Biochemist: Which surface of the target does this binder cover?

Structural biologist: A patch of helices and loops on the NIF system FeS cluster assembly NifU N-terminal domain-containing protein from the Parcubacteria group. Two helices of a 72-residue minibinder lie across it. All structures and binding outcomes here are computed rather than measured.

Biochemist: The target sequence is: MQYSKKVLDHFTRPHNQGVIKNASGVGMVGNPVCGDLMKIYIKVKKDKEKGDIIDNIKFETLGCASAIATSSMVTDLAMGKTIEQALKITRDDVADALEGLPPIKMHCSNLADEALHEAIKDYKKNSQNKH

The starting binder is: SGREARRRAIRRRIARLQRKNRKARAEFMRLVRLYRRTEDEGEQEEILARILEVSGEMVDYKLQLLYLASQL

Computed backbone of the complex, before any changes:
């Protein structure tokens, strides 16, 4: 089984790994059978012209090389994007940015886009409770 | 019953594979940490080869787990 250079770089030296205390939104996707867990934290800043922008993003992952690499890449893709732009990031976009994933790994591990979407959904739910 | 015995056997296989996968994940993380602090290029290549081997084992465990869970 062969990984691209991008995948190797992103799982050995992942970008944006960590937590955000007081995050604007948190998304978590897991597979209880495999024990994989993908958790994404976003911090949202309001911009006068562009609206809500992802100002910071972090992830925690319990998984394999593909899970770490996809989480690392999706957080890179989402950094600095508006909430609407980030919602358009798909599993295929992540795989393309990593220059491909082996087909078997696409099935098991590429759930980081879902975790990002859950974080954004959580943010929207939290912001509806403003005074 | 035979159905209950079959489901119990599947659950035992799942539990065994989950333990193997947890051990493999711990070894994977240990190797990744070792890779990050290793400066010698030859040693890094050896560590990377082991990382890829363990990663392949984890993929195999995950596929078996997904199949067995579908049989419950």
């Amino acid at each position: 089984m062969q990984y691209s250079k991008k995948v190797l770089d992103h799982f050995t030296r992942p970008h944006n790994q960590g937590v955000i205390k007081n995050a604007s939104g948190v998304g978590m996707v897991g597979n209880p059978v495999c024990g994989d867990l993908m958790k994404i934290y976003i911090k949202v800043k309001k911009d006068k012209e562009k609206g809500d922008i992802i100002d910071n993003i972090k992830f925690e992952t319990l998984g394999c090389a593909s899970a770490i690499a996809t989480s690392s890449m999706v957080t890179d893709l989402a950094m600095g994007k508006t909430i609407e732009q980030a919602l358009k990031i798909t599993r295929d976009d992540v795989a393309d940015a990593l220059e491909g994933l082996p087909p078997i790994k696409m099935h098991c591990s590429n759930l980081a886009d879902e975790a990002l979407h859950e974080a954004i959904k959580d943010y929207k739910k939290n912001s509806q409770n403003k005074h | 019953s035979g159905r209950e015995a079959r489901r119990r056997a599947i659950r035992r296989r799942i539990a065994r594979l989950q333990r193997k996968n947890r051990k493999a994940r711990a070894e994977f993380m240990r190797l990744v940490r070792l890779y990050r602090r290793t400066e010698d290029e030859g040693e890094q290549e050896e560590i990377l080869a082991r990382i890829l081997e363990v990663s392949g084992e984890m993929v195999d465990y995950k596929l078996q787990l997904l199949y067995l869970a579908s049989q419950l």

Suppose the first trial swaps in F28Y+A69Y. Is that an upgrade?

Structural biologist: Binder Phe28, on the first helix, touches target Phe11, Cys64, Ala65 and Ile68, while Ala69, on the second, meets target Val33. The prediction is a downgrade, with no reliable pose. A hydroxyl may suit the nonpolar patch around position 28 poorly, but either edit could be responsible. The start remains the working design.

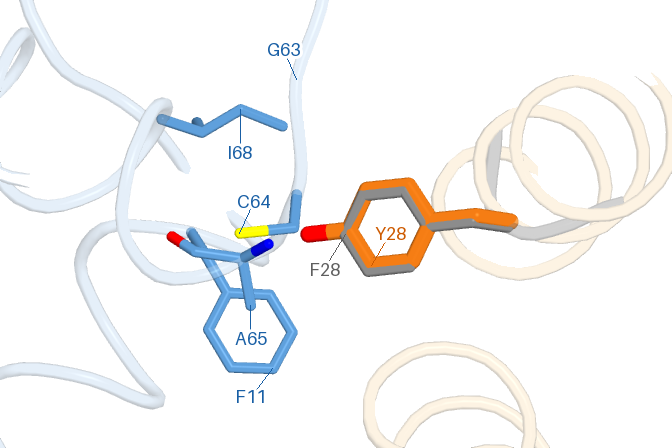
F28Y is overlaid on the earlier pose near target Phe11, Cys64 and Ile68, with the old side chain gray, the new one orange and target residues blue. The close-ups each come from a single predicted structure, whose polar contacts are dashed; the description keeps to bonds found in a majority of the models.

Biochemist: How does Y35D compare with the working design?

Structural biologist: Binder Tyr35 rests against target Thr12. The variant probably underperforms, and its placement is uncertain. A short, charged aspartate likely cannot replace the ring's packing.

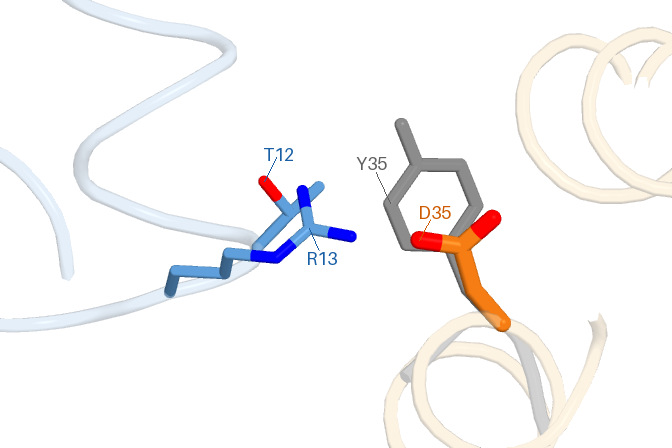
Y35D is overlaid on the earlier pose beside target Thr12 and Arg13.

Biochemist: Should I prioritize Y35F+L65V?

Structural biologist: This changes Tyr35 again, along with binder Leu65, which covers target loop residues Val33 and Cys34. No, predicted binding falls. Without a dependable pose, I cannot tell whether the missing hydroxyl or valine's shorter reach matters more.

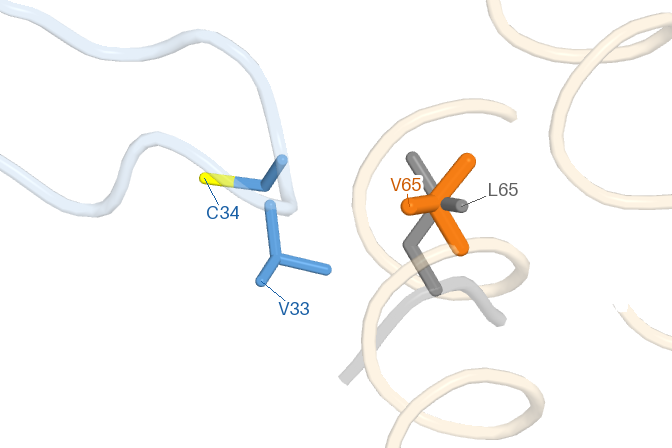
L65V is shown with target Val33 and Cys34.

Biochemist: Would G56D be an upgrade?

Structural biologist: Gly56, on the binder's second helix, has no steady target contact. Yes, a large predicted upgrade, and it enters the working design. Asp56 forms a hydrogen bond to target Tyr3 and a salt bridge with target Lys105, while binder Leu52 gains target Leu8. The carboxylate likely helps by engaging polar partners that glycine cannot reach.

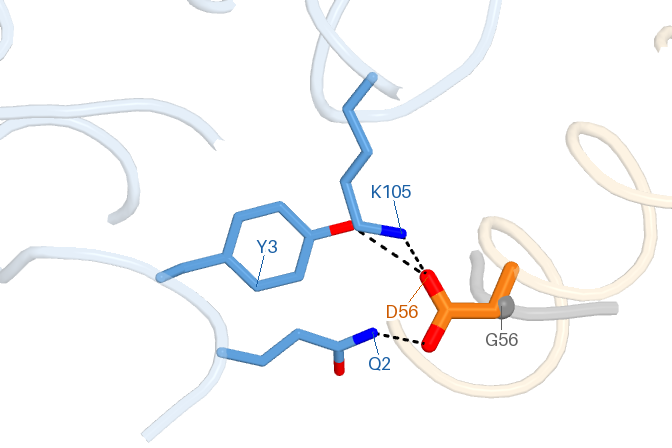
G56D is shown with target Tyr3 and Lys105.

Biochemist: How does F28H measure up?

Structural biologist: It replaces the ring lying against target Phe11, Cys64, Ala65 and Ile68, and probably underperforms. Histidine keeps Cys64 and hydrogen-bonds to the Ala65 backbone, but loses Phe11 and Ile68. The polar bond apparently does not repay the lost packing.

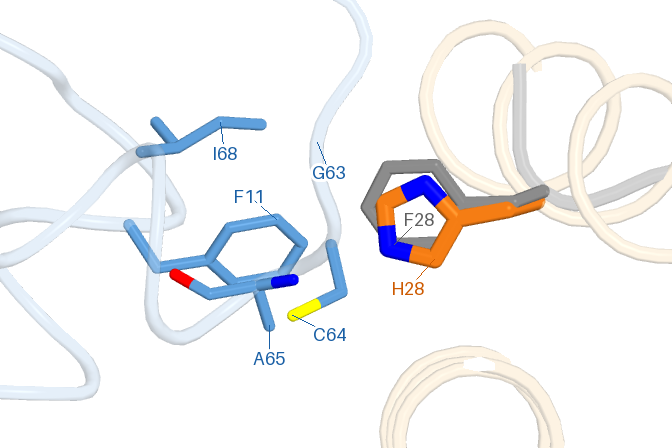
F28H is shown with target Phe11, Cys64, Ala65 and Ile68.

Biochemist: Is R25I+V32L+S55F worth prioritizing?

Structural biologist: Binder Arg25 lies against target Leu62 and bonds to its backbone, Val32 touches target Phe11, and Ser55 bonds to the target's Ala65 backbone. No, predicted binding falls sharply, and no pose is trustworthy. The new side chains cannot form those hydrogen bonds, and added bulk may crowd the interface.

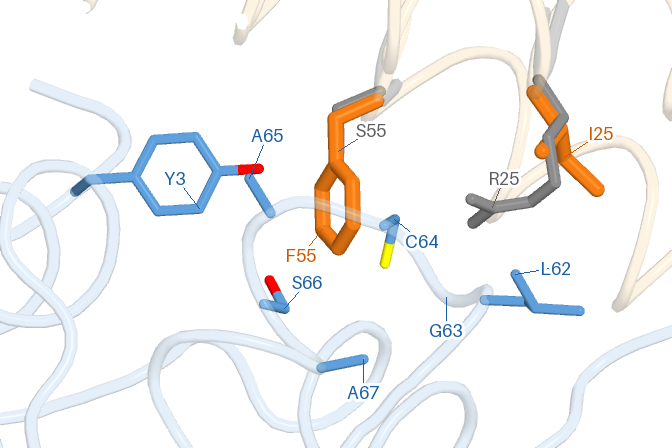
S55F and R25I are overlaid on the earlier pose near target Leu62 and Ala65.

Biochemist: Suppose someone swaps in R25P+F28Y+D56G. Does that help?

Structural biologist: The old residues hold, respectively, target Leu62, the Phe11 patch, and Tyr3 with Lys105. Expect a large downgrade, with no settled pose. Reverting Asp56 removes a favorable residue, and proline may also disrupt the first helix.

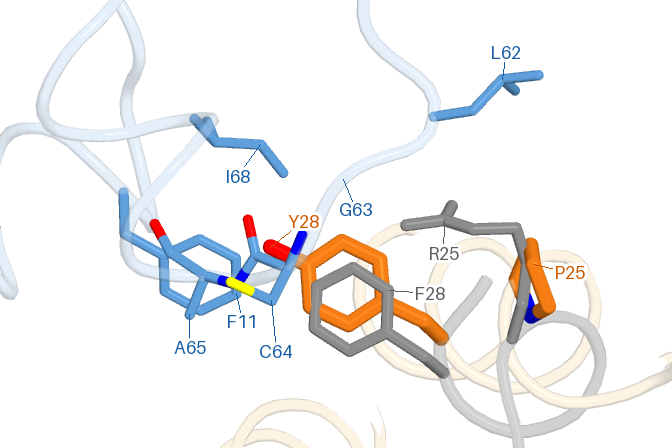
F28Y and R25P are overlaid on the earlier pose near target Phe11, Leu62 and Cys64.

Biochemist: How would you rate F28M?

Structural biologist: Phe28 still spans the target patch from Phe11 to Ile68. The variant probably matches the working design, so it is not carried forward. Methionine keeps only target Cys64 and Ala65, but binder Ile14 gains target Val33, Arg25 bonds to the target's Thr61 backbone, and Val32 reaches target Thr12. Those gains may offset the losses.

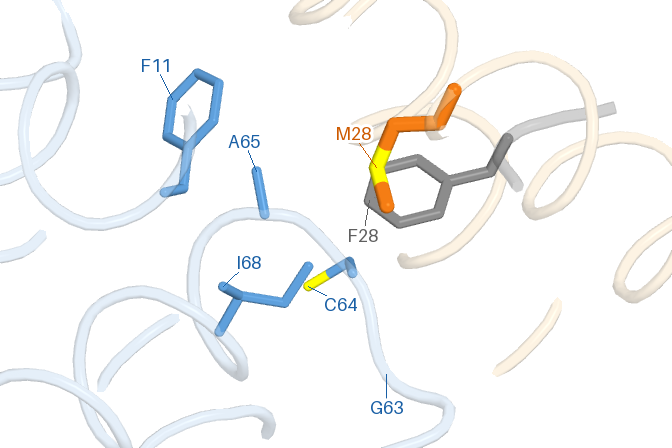
F28M is shown with target Phe11, Cys64, Ala65 and Ile68.

Biochemist: Should R36M+L52K be a priority?

Structural biologist: Binder Arg36 only grazes the target around Thr12 and Pro14, whereas Leu52 sits against target Tyr3 and Leu8. No, computed binding drops steeply, leaving the pose unresolved. Putting a charge where leucine packs is a plausible cause, though this trial does not isolate it.

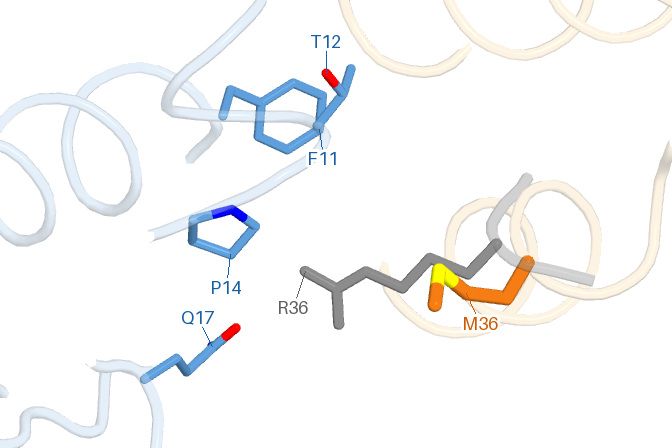
R36M is overlaid on the earlier pose near target Phe11, Thr12, Pro14 and Gln17.

Biochemist: Is R25M+F28A+L66V an upgrade?

Structural biologist: Binder Arg25 holds target Leu62, Phe28 covers the target's Phe11 patch, and Leu66 just brushes target Asn31. No, it is a large predicted downgrade, without a credible pose. Losing arginine's hydrogen bonding and most of the side chain at 28 could both contribute.

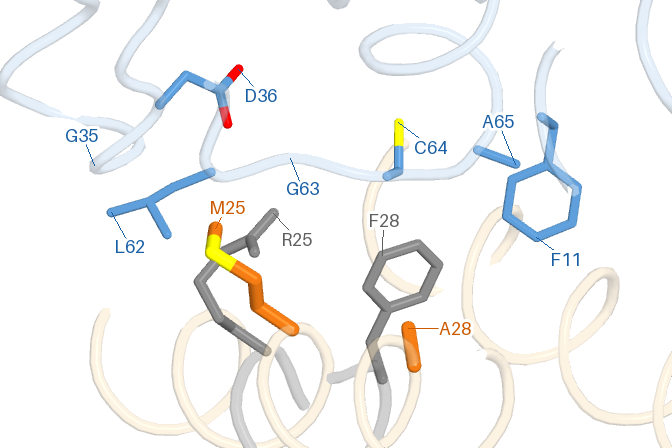
R25M and F28A are shown with target Phe11, Leu62 and Cys64.

Biochemist: How does F28R compare?

Structural biologist: Again the edit replaces the ring touching target Phe11, Cys64, Ala65 and Ile68. It probably underperforms by a wide margin. No reliable pose emerges, but a long, charged side chain seems ill-suited to this nonpolar surface.

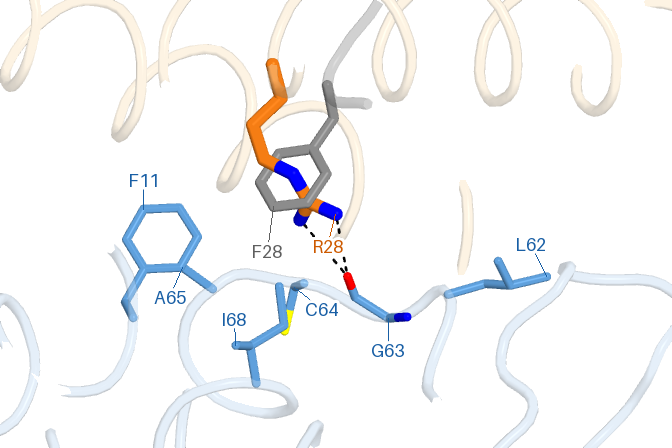
F28R is shown with target Phe11, Cys64 and Ile68.

Biochemist: Would you prioritize I51A+V54A+L65M?

Structural biologist: On the binder's second helix, Ile51 touches target Phe11, Val54 has no steady partner, and Leu65 covers target Val33 and Cys34. Yes, predicted binding rises, and all three edits join the working design. Met65 keeps the same partners, and neither alanine makes steady contact. Elsewhere, binder Arg36 engages the target's Thr12 backbone and Arg13, and Leu48 gains target Leu8. Smaller side chains may let the helices settle differently, but no single edit can take the credit.

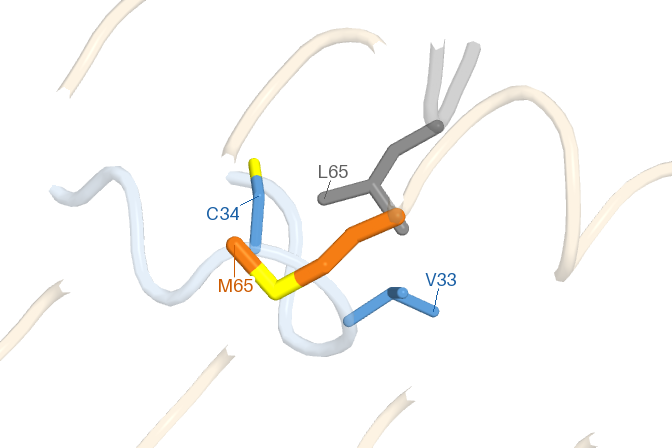
L65M is shown with target Val33 and Cys34.

Biochemist: Suppose R25T+Y35L+L48S goes in. Is that a step up?

Structural biologist: Binder Arg25 now bonds to the target backbone at Thr61 and Leu62, Tyr35 meets target Thr12, and Leu48 touches target Leu8 and Phe11. It is a predicted step down. Thr25 loses steady contact and Ser48 only skims the surface, although Leu35 reaches target Phe11 and Thr12. Binder Lys62 also loses a bond to the target's Cys108 backbone. The losses likely outweigh the new contacts.

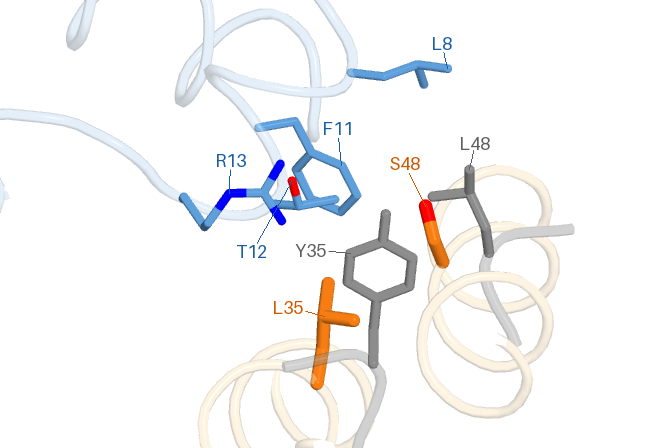
L48S and Y35L are shown with target Leu8, Phe11 and Thr12.

Biochemist: How does L52V+S55L fare against the working design?

Structural biologist: Binder Leu52 contacts target Tyr3 and Phe11, and Ser55 bonds to the target's Ala65 backbone. The pair probably underperforms badly, with no convincing pose. Both trials that enlarge Ser55 suggest tight space there, but both include other edits.

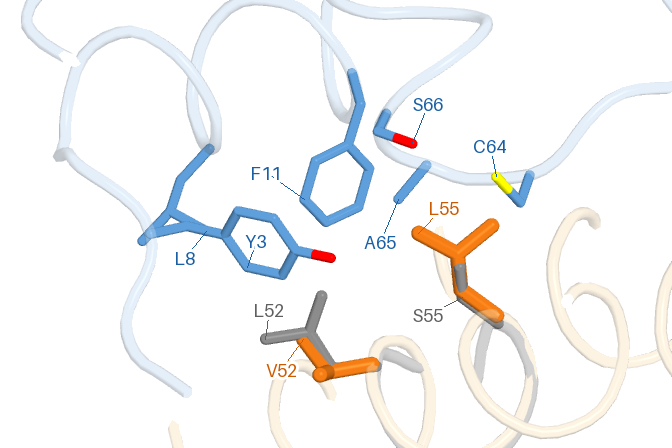
S55L and L52V are overlaid on the earlier pose near target Tyr3, Phe11 and Ala65.

Biochemist: Does F28H+M29Y+V32A deserve priority?

Structural biologist: Binder Phe28 covers its usual patch, Met29 has no steady contact, and Val32 touches target Phe11 and Thr12. No, modelled binding falls. His28 bonds to the target's Gly63 backbone but loses Ile68, and Ala32 keeps only target Phe11. Tyr29 bonds to the target backbone at Thr61 and Gly63 and touches Leu62 and Ile68. With so much gained, the contacts do not readily explain the decline.

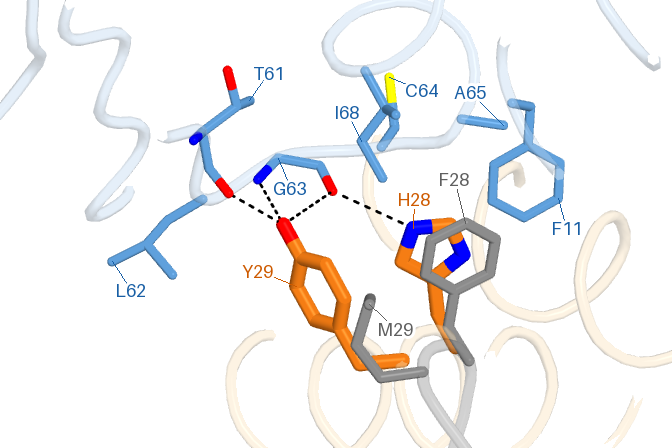
F28H and M29Y are shown with target Phe11, Thr61, Leu62, Gly63 and Ile68.

Biochemist: Would A26K+F28M be an upgrade?

Structural biologist: Binder Ala26 has no steady partner, while Phe28 touches target Phe11, Cys64, Ala65 and Ile68. Yes, a predicted upgrade, and both edits are carried forward. Met28 contacts target Phe11 and Cys64, Arg25 adds a bond to the target's Gly63 backbone, and Ala51 meets target Phe11. Lys26 makes no steady contact. Flexible methionine may help its neighbors fit, but alone it was neutral earlier, so Lys26 or the intervening edits may matter.

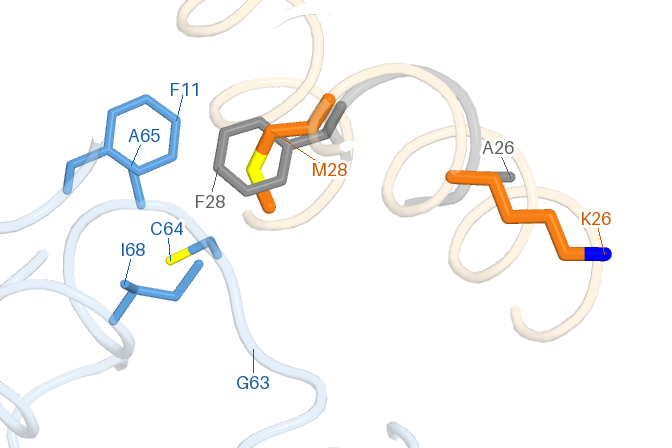
F28M and A26K are shown with target Phe11, Gly63 and Cys64.

Biochemist: How does M28I compare?

Structural biologist: Binder Met28 touches target Phe11 and Cys64. Isoleucine probably underperforms it. It keeps only Phe11, and binder Arg25 loses its bonds to target Thr61 and Gly63, though Asn21 gains one to the target's Cys34 backbone. Branching close to the backbone may fit poorly here.

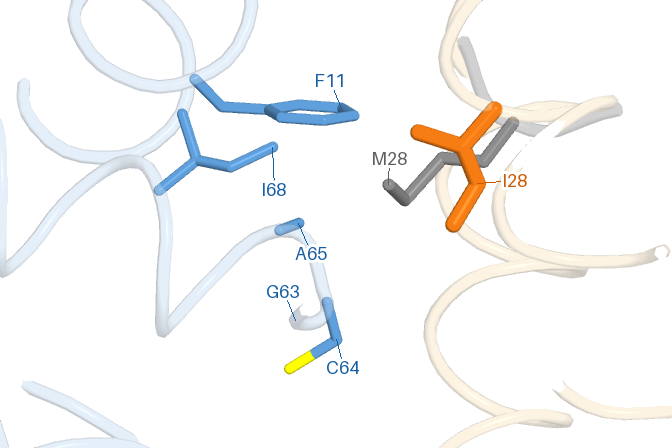
M28I is shown with target Phe11, Gly63 and Cys64.

Biochemist: Should I prioritize M28L?

Structural biologist: The same contacts with target Phe11 and Cys64 are at stake. No, expected binding falls. Leucine keeps both partners, so the contacts do not explain it; its branched shape may adapt less well than methionine's.

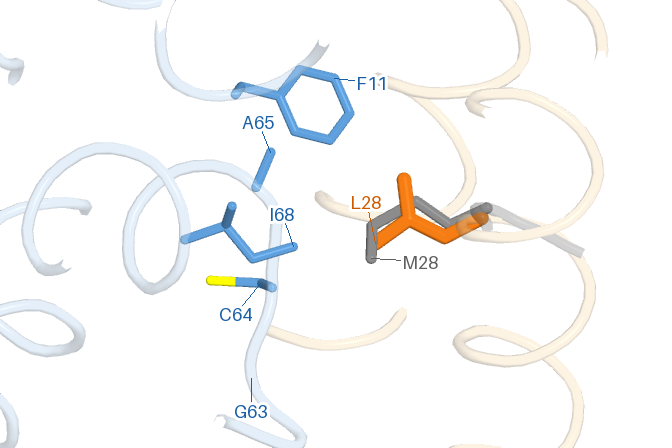
M28L is shown with target Phe11 and Cys64.

Biochemist: Suppose someone swaps in R36W+M58Y+L63V. Is that an upgrade?

Structural biologist: Binder Arg36 engages target Thr12 and Arg13, Met58 lies on target Gly63 and Cys64, and Leu63 touches target Ile104. The prediction is a downgrade. Trp36 and Tyr58 keep those partners, and Tyr58 adds hydrogen bonds to target Asp36 and the Leu62 backbone. However, Val63 loses steady contact and binder Val59 leaves target Lys105, which may cost more than the new bonds supply.

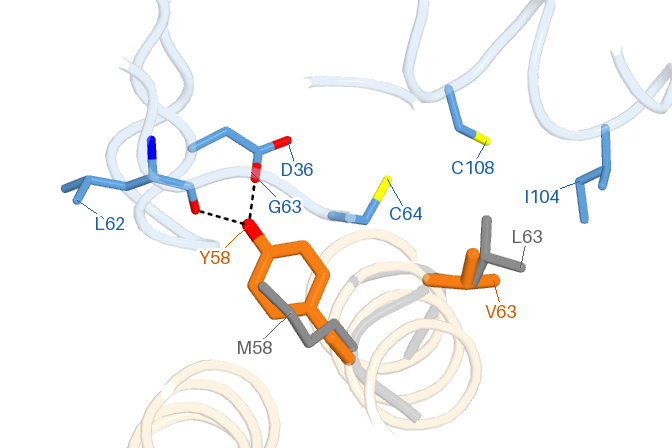
M58Y and L63V are shown with target Asp36, Leu62, Cys64 and Ile104.

Biochemist: Which design is best overall?

Structural biologist: The one carrying A26K+F28M+I51A+V54A+G56D+L65M. It is predicted to bind far better than the start, with a confidently modelled interface.

Its sequence is: SGREARRRAIRRRIARLQRKNRKARKEMMRLVRLYRRTEDEGEQEEILARALEASDEMVDYKLQMLYLASQL

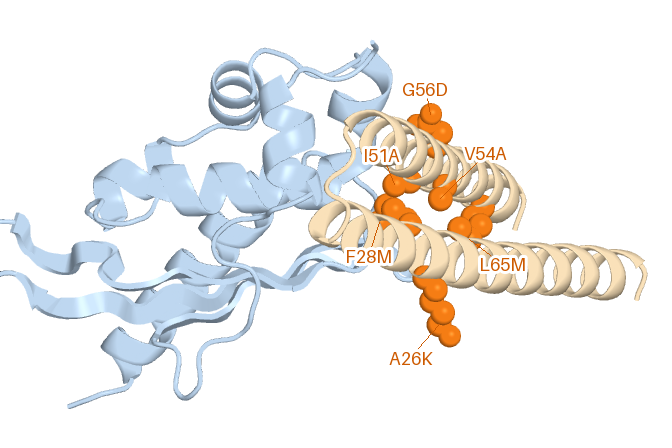
The final complex shows the target in pale blue and the binder in pale orange, with side chains that differ from the start as orange spheres.

Biochemist: So what does this target want from a binder?

Structural biologist: The predictions favor nonpolar packing combined with well-placed polar groups. The clearest gain is binder Asp56, facing target Tyr3 and Lys105. Position 28 favors methionine or phenylalanine against target Phe11 and Cys64, over histidine, arginine, isoleucine or leucine. Position 35 favors tyrosine over aspartate beside target Thr12.

With less certainty, since those edits come in groups, the predictions favor Arg25 for the target backbone from Thr61 to Gly63, and a small Ser55 for target Ala65. They also favor leucines at 48 and 52 against target Leu8 and Phe11, Leu63 against target Ile104, and Met65 over target Val33 and Cys34. Binder Lys62, never edited, forms a modelled salt bridge with target Asp36. They argue against charge on the nonpolar patches, bulk at 55, proline in the first helix, and trading established packing for extra hydrogen bonds.